# Nanobody mutations against the thioredoxin-like protein YdfQ

The target is YdfQ from Prolixibacter, possibly one domain of it: MHFEELVETEALVLLYFTGPNCSVCHVLRPKVEALVQSEFPKVAFRAVSVDQEPELAASFSVFTVPTVIFFAEGKETFRKVRAFSLDELQGDMSRIYRFFED

The starting nanobody, numbered sequentially along its chain, is: QVQLVESGGGLVQAGGSLRLSCVVSGSVSSVSITGWYRQAPGKQRELVAAILPRGRTKYVDSVKGRFTISKDNAKKTVYLQMNSLKPEDTADYFCNLNDLLRPGDDVWGQGTQVTVSS

Every structure and effect described here is a computer prediction, and no binding has been measured.

1. What does R56I/K58T in CDR2 do to the starting nanobody, the first reference? It is predicted to weaken binding greatly. In the reference, Arg56 lies against target Phe100, while Lys58 rests on target Phe99 and hydrogen-bonds to the Glu101 backbone. Shorter, branched side chains may lack the reach, but the variant cannot be placed reliably on the target.

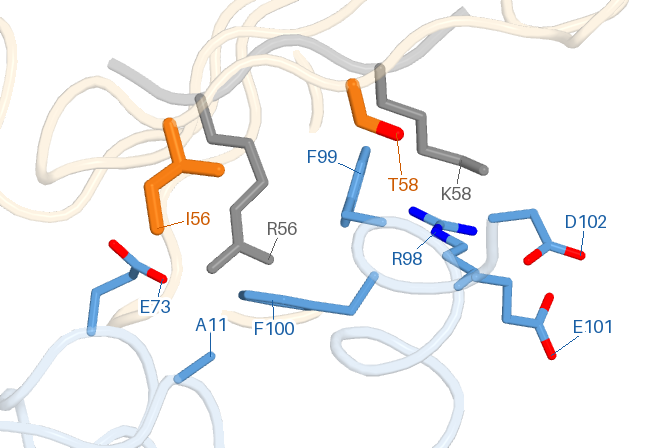
R56I/K58T near target Phe99, Phe100 and Glu101, with old side chains gray, new ones orange and target residues blue. Only one of the repeated predictions is pictured each time, with dashes for its possible hydrogen bonds; the text follows the consensus of the predictions, so the two can differ.

2. How does I33M/K58Y, spanning CDR1 and CDR2, fare? The calculation disfavors it. Both original residues touch target Phe99. Methionine and tyrosine could in principle pack against that ring, but the modelled complex is too uncertain to show whether they do.

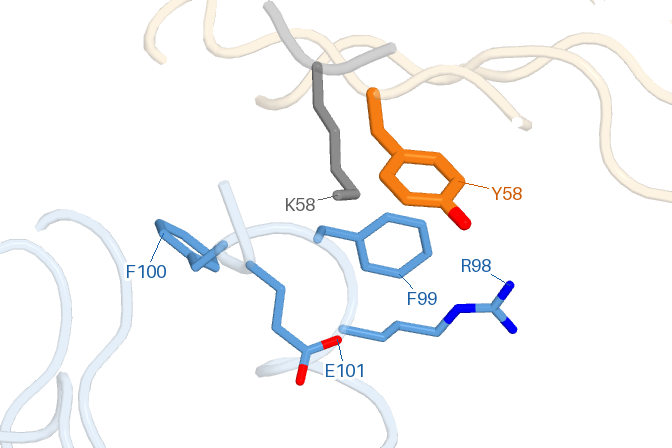
K58Y beside target Arg98, Phe99 and Glu101.

3. What follows from R54N in CDR2 with D106S in CDR3? Binding is predicted to weaken. Binder Arg54 forms a salt bridge with target Glu8 and hydrogen-bonds to the Glu8 and Glu73 backbones, whereas Asp106 has no lasting contact. Losing the arginine is the likelier cause, though no dependable binding geometry emerges to check this.

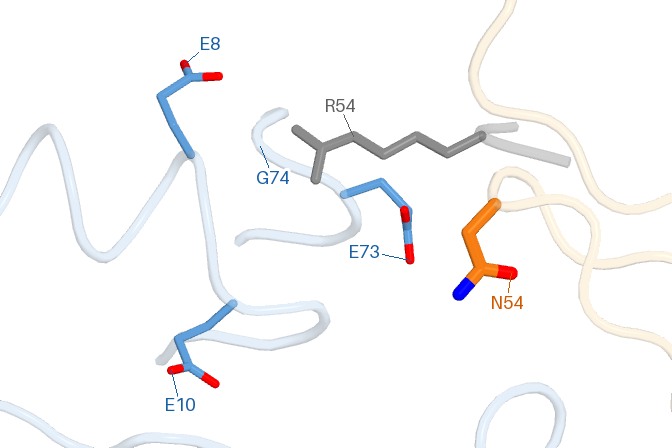
R54N near target Glu8 and Glu73.

4. What is the effect of R56M in CDR2 with N98W in CDR3? The pair is predicted to be very damaging. Binder Arg56 leans on target Phe100, and Asn98 only grazes target Arg95, Arg98 and Phe99. Tryptophan may be too bulky there, but the variant's placement is unresolved.

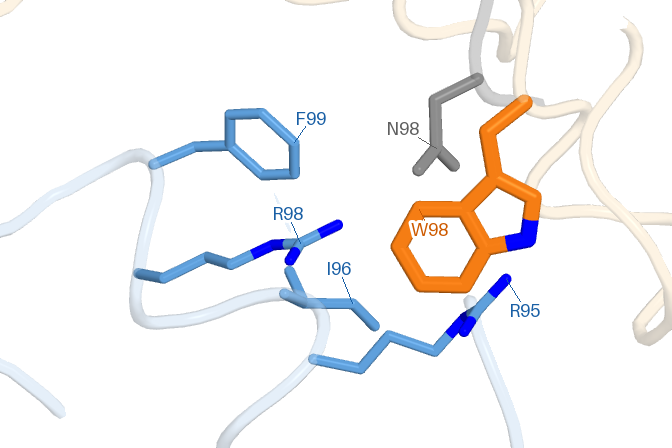
N98W facing target Arg95, Arg98 and Phe99.

5. How does K58Y behave alongside L100Q in CDR3? This variant is disfavored by the calculation. Binder Leu100 packs against Ile96 in a target helix, and its backbone hydrogen-bonds to Arg95. Polar glutamine plausibly suits that greasy spot less well, but Lys58 is replaced too, and the new contacts cannot be determined.

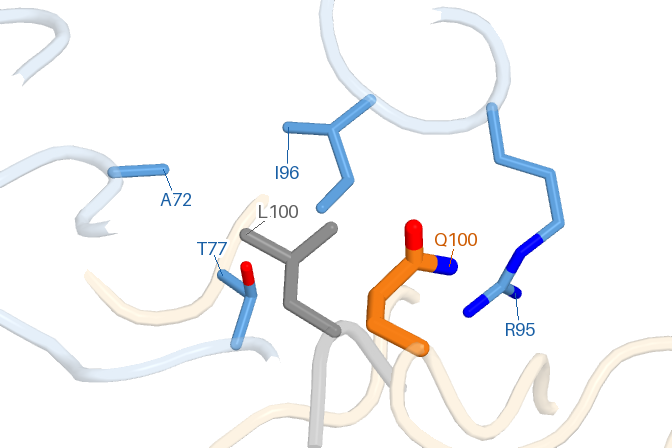
L100Q near target Arg95 and Ile96.

6. What happens with V31D/I33M in CDR1? The prediction is weaker binding. Binder Val31 sits against Lys75 on a target strand, and Ile33 against Phe99. Aspartate might be expected to pair with the lysine, but no trustworthy arrangement of the complex shows it doing so.

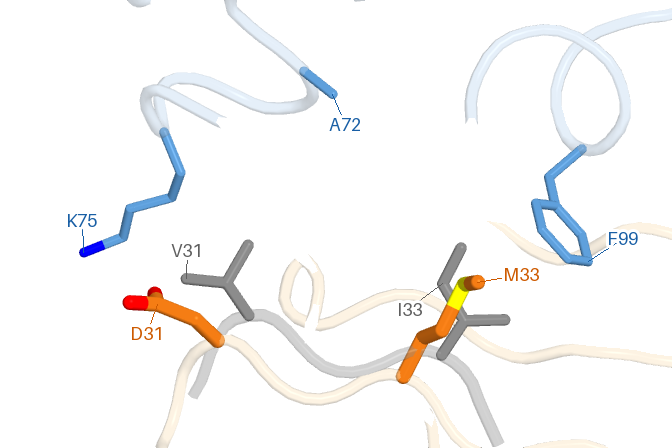
V31D/I33M near target Lys75 and Phe99.

7. Where does R54S/R56D leave CDR2? It is predicted to be damaging. The mutations remove the arginines that meet target Glu8, Glu73 and Phe100, and add negative charge near an acidic patch. Repulsion is a possible explanation, although the binder's position is again uncertain.

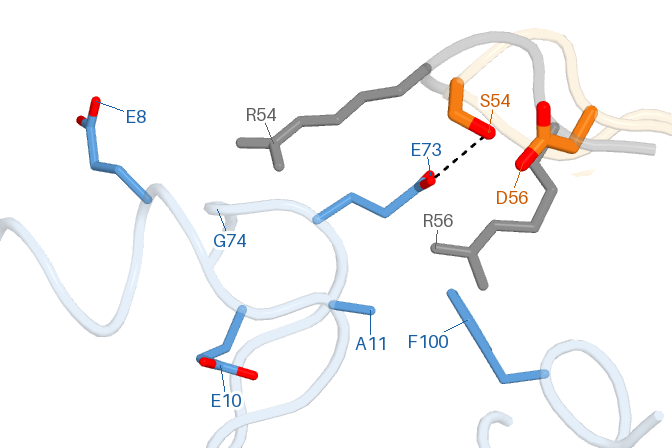
R54S/R56D near target Glu8, Glu73 and Phe100.

8. What does N98E/P103K in CDR3 do? It is predicted to strengthen binding and becomes the reference. Where Asn98 made only glancing contact, Glu98 forms salt bridges with target Arg95 and Arg98 and packs against Phe99. Binder Lys103 keeps the proline's contact with Arg95 and adds a salt bridge to target Asp92. Both charges complement this helix, so either could contribute.

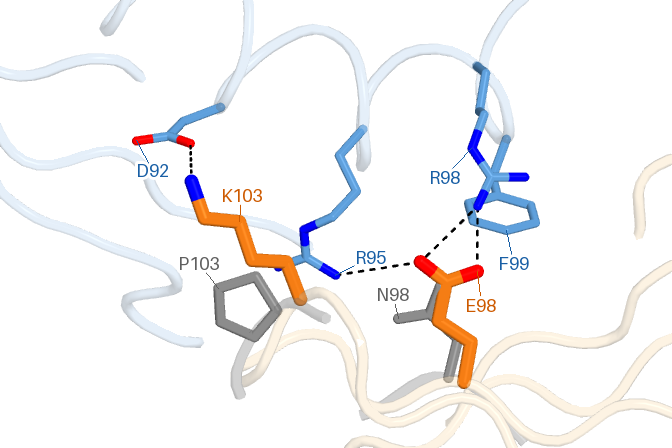
N98E/P103K beside target Asp92, Arg95, Arg98 and Phe99.

9. How does I33V in CDR1 with L101A in CDR3 compare? The calculation strongly favors it, and both mutations are carried forward. Binder Val33 retains the contact with target Phe99. Ala101 settles against target Thr77, which the leucine only brushed, and binder Leu100 now reaches Phe99 as well. Smaller side chains may let the loops sit closer, though their separate effects are unknown.

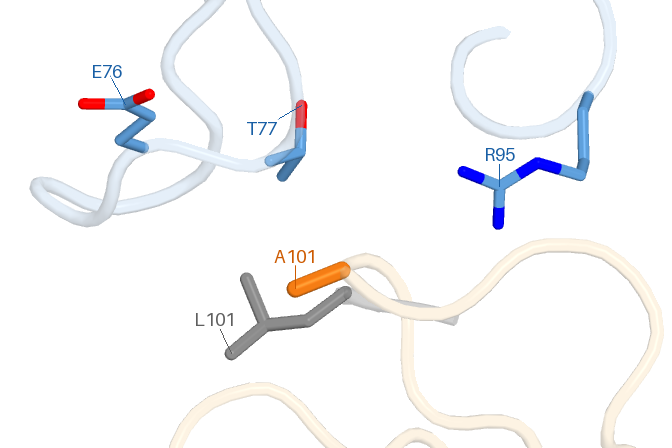
L101A near target Glu76, Thr77 and Arg95.

10. What comes of R54L/K58G in CDR2? A large loss of binding is predicted. Binder Leu54 still touches target Glu73 but lacks the arginine's hydrogen bonds and its salt bridge to Glu8. Gly58 gives up all the lysine's contacts, which in this reference include target Arg98 and a salt bridge to Asp102. The loop probably depends on these polar attachments.

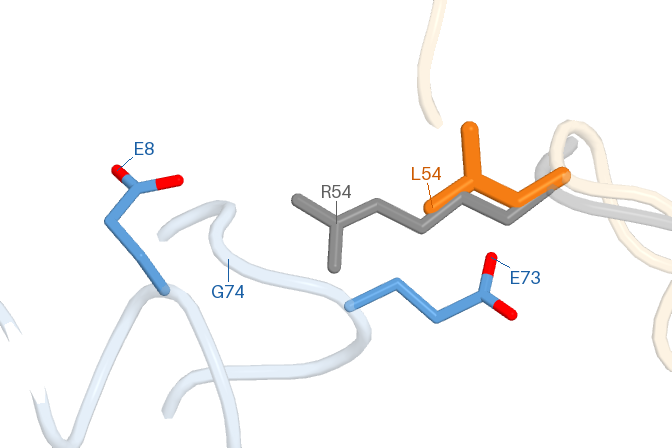
R54L near target Glu8 and Glu73.

11. What about exchanging leucines for their isomer, with L52I in CDR2 and L100I in CDR3? The calculation strongly disfavors this. Binder Ile52 stays on target Phe100 but trades Glu73 for Phe99, while Ile100 stays on Ile96 but trades Phe99 for Thr77. Binder Lys58 also leaves Phe99, and Arg54's backbone loses its hydrogen bond to Glu73. Branching nearer the backbone may disturb the fit.

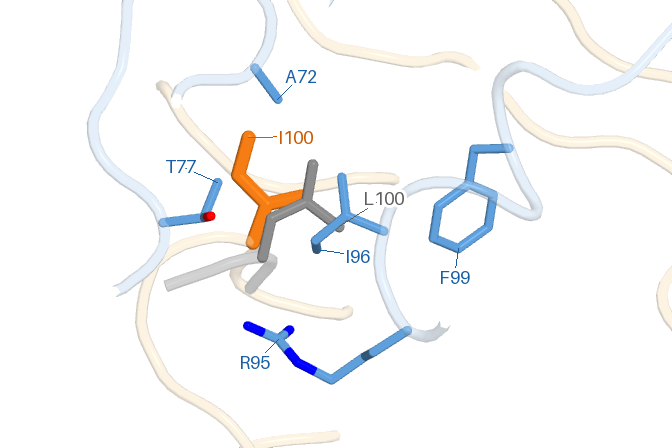
L100I among target Thr77, Ile96 and Phe99.

12. How is V31W in CDR1 with E98A in CDR3 expected to perform? It is predicted to weaken binding sharply. Binder Trp31 adds target Glu73 to the existing Lys75 contact, but Arg54 loses hydrogen bonds nearby. Ala98 still touches target Phe99 but cannot pair with Arg95 or Arg98, although binder Asp106 picks up the latter. Crowding, the missing charge or both could be responsible.

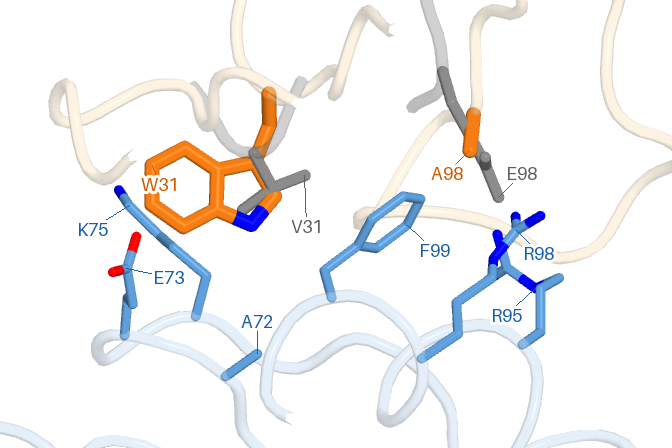
V31W/E98A with target Glu73, Lys75, Arg95 and Arg98.

13. What results from L52I/K58L in CDR2? This pair is predicted to be damaging. Binder Ile52 keeps target Phe100 and loses Glu73. Leu58 preserves packing on target Phe99 but has no amino group to engage Glu101 or Asp102, which suggests that a hydrophobic side chain does only part of the lysine's job.

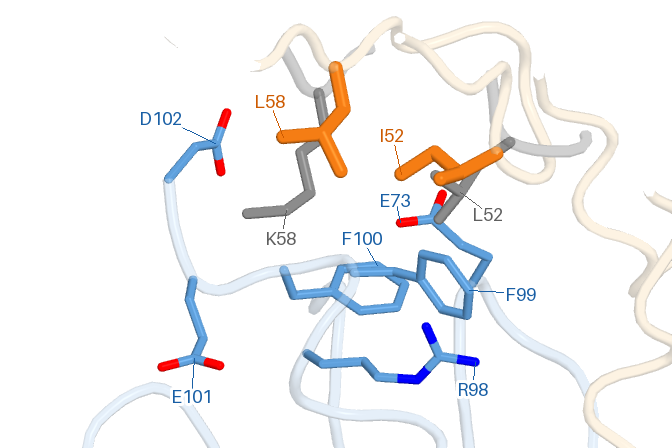
L52I/K58L near target Glu73, Phe99, Phe100 and Asp102.

14. What does D99N/K103P change in CDR3? It is predicted to be tolerated, with essentially no difference, and the reference stays. Binder Asn99, like the aspartate, only skims target Arg95. Restoring Pro103 keeps the packing on Arg95 but removes the salt bridge to Asp92. That bridge therefore looks dispensable, unless D99N offsets its loss.

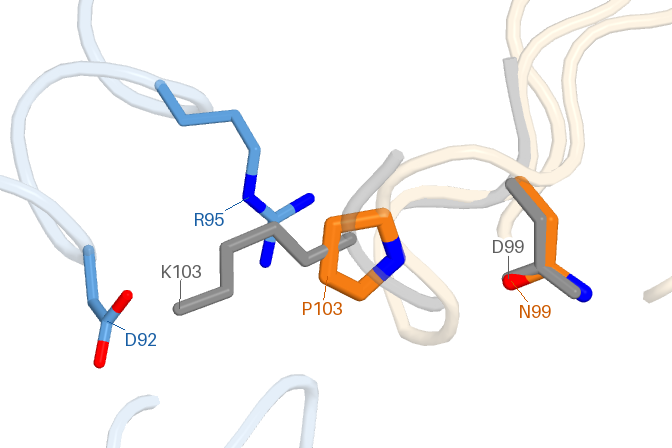
D99N/K103P near target Asp92 and Arg95.

15. How does L52H/R56V in CDR2 turn out? The calculation disfavors it heavily. Binder His52 stays on target Phe100 and hydrogen-bonds to the Phe99 backbone, but leaves Glu73. Val56 loses the arginine's contact with Phe100, probably because it is too short. The new hydrogen bond apparently cannot make up for the lost packing.

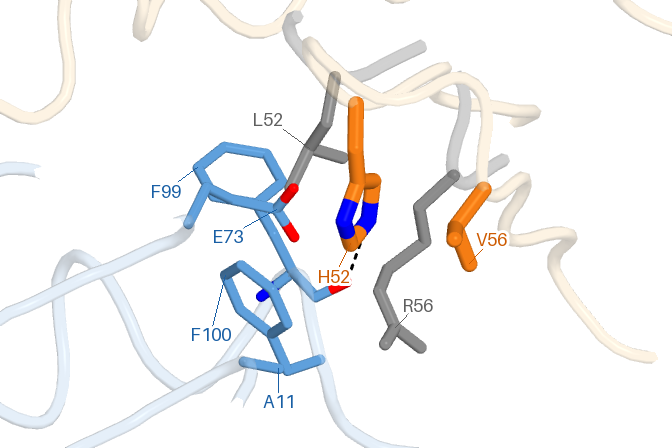
L52H/R56V near target Glu73, Phe99 and Phe100.

16. What happens when D99N is combined with D106T in CDR3? The pair is predicted to be advantageous and becomes the reference. Binder position 99 still only grazes target Arg95, and position 106 has no persistent contact before or after. Binder Glu98 even loses its salt bridge to Arg95, and Ala101 leaves Thr77. The contacts do not explain the gain.

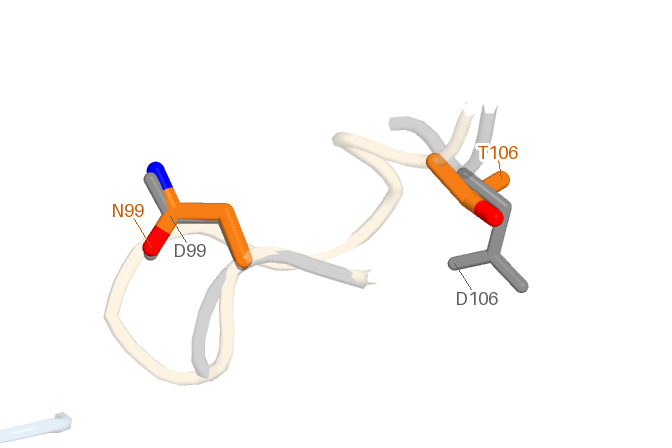
D99N/D106T, with no target residue close enough to be drawn.

17. What is the outcome of L52K/G55E in CDR2? Predicted binding weakens. Binder Lys52 keeps target Phe100, leaves Glu73, and gains packing and a hydrogen bond at Phe99. Glu55, like the glycine, makes no stable contact. Binder Arg54 and Arg56 form salt bridges with Glu73, but Arg56 leaves Phe100 and Ala50 leaves Phe99. Replacing the flexible glycine or the leucine may reshape the loop.

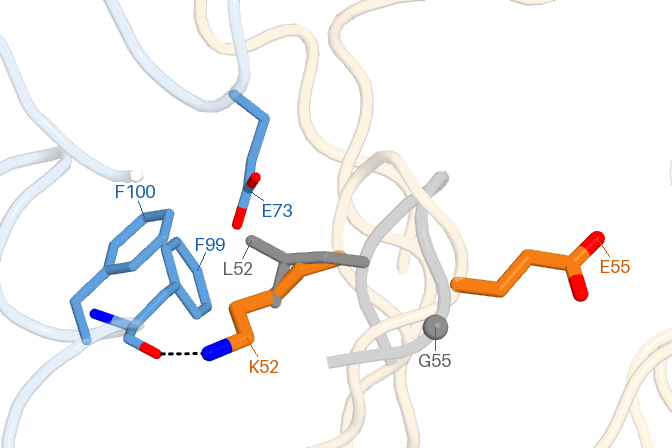
L52K/G55E near target Glu73, Phe99 and Phe100.

18. What does E98G/K103R in CDR3 bring about? It is predicted to be severely damaging. Binder Gly98 loses both the salt bridge to target Arg98 and the packing on Phe99. Arg103 still touches target Arg95, but brings like charges together and lacks the lysine's bridge to Asp92. Both mutations plausibly spoil the charge match with the helix.

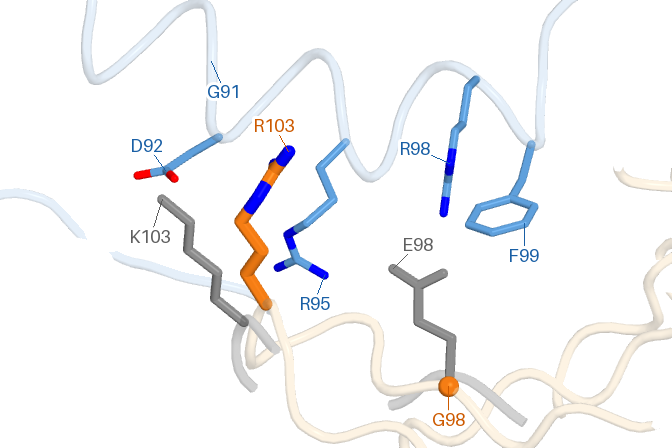
E98G/K103R beside target Asp92, Arg95, Arg98 and Phe99.

The best design overall is variant 16, which carries I33V/N98E/D99N/L101A/P103K/D106T. It has a confidently modelled interface and is predicted to bind far better than the starting nanobody.

Its sequence is: QVQLVESGGGLVQAGGSLRLSCVVSGSVSSVSVTGWYRQAPGKQRELVAAILPRGRTKYVDSVKGRFTISKDNAKKTVYLQMNSLKPEDTADYFCNLENLARKGDTVWGQGTQVTVSS

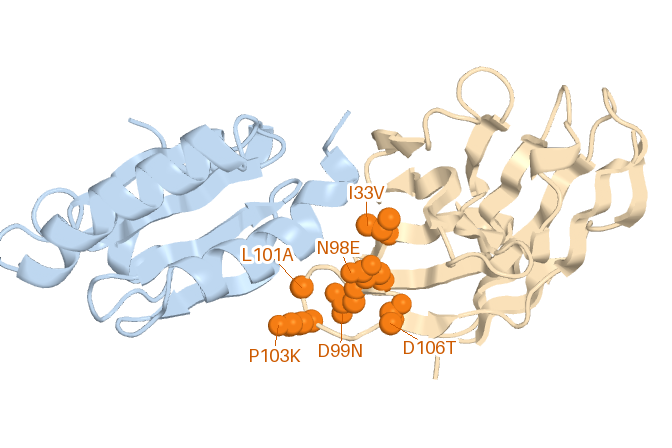
The final complex, with the target pale blue, the binder pale orange and side chains that differ from the start shown as orange spheres.

The predictions favor a binder that covers the target's C-terminal helix, especially Ile96, Phe99 and Phe100, with closely fitting nonpolar groups. Binder Val33, Ala50, Leu52 and Leu100 supply these, helped by the long side chains of Arg56 and Lys58, while Val31 rests on target Lys75. The pairing of valine at 33 with alanine at 101 is strongly favored.

Around this core, the calculation prefers complementary charges: binder Arg54 at target Glu8 and Glu73, Lys58 toward the Glu101 backbone, and Glu98 at target Arg98, which also hydrogen-bonds to framework Tyr37. Binder Lys103 pairs with target Asp92, though proline there appears tolerated. Neutral residues at 99 and 106 are favored together, for reasons that remain unclear.

The predictions argue against replacing binder Leu52, Arg54, Arg56, Lys58 or Leu100, even leucine with isoleucine, and against removing the acid at 98 or placing arginine beside target Arg95. Because every variant carries two mutations, these preferences are inferred from patterns across variants.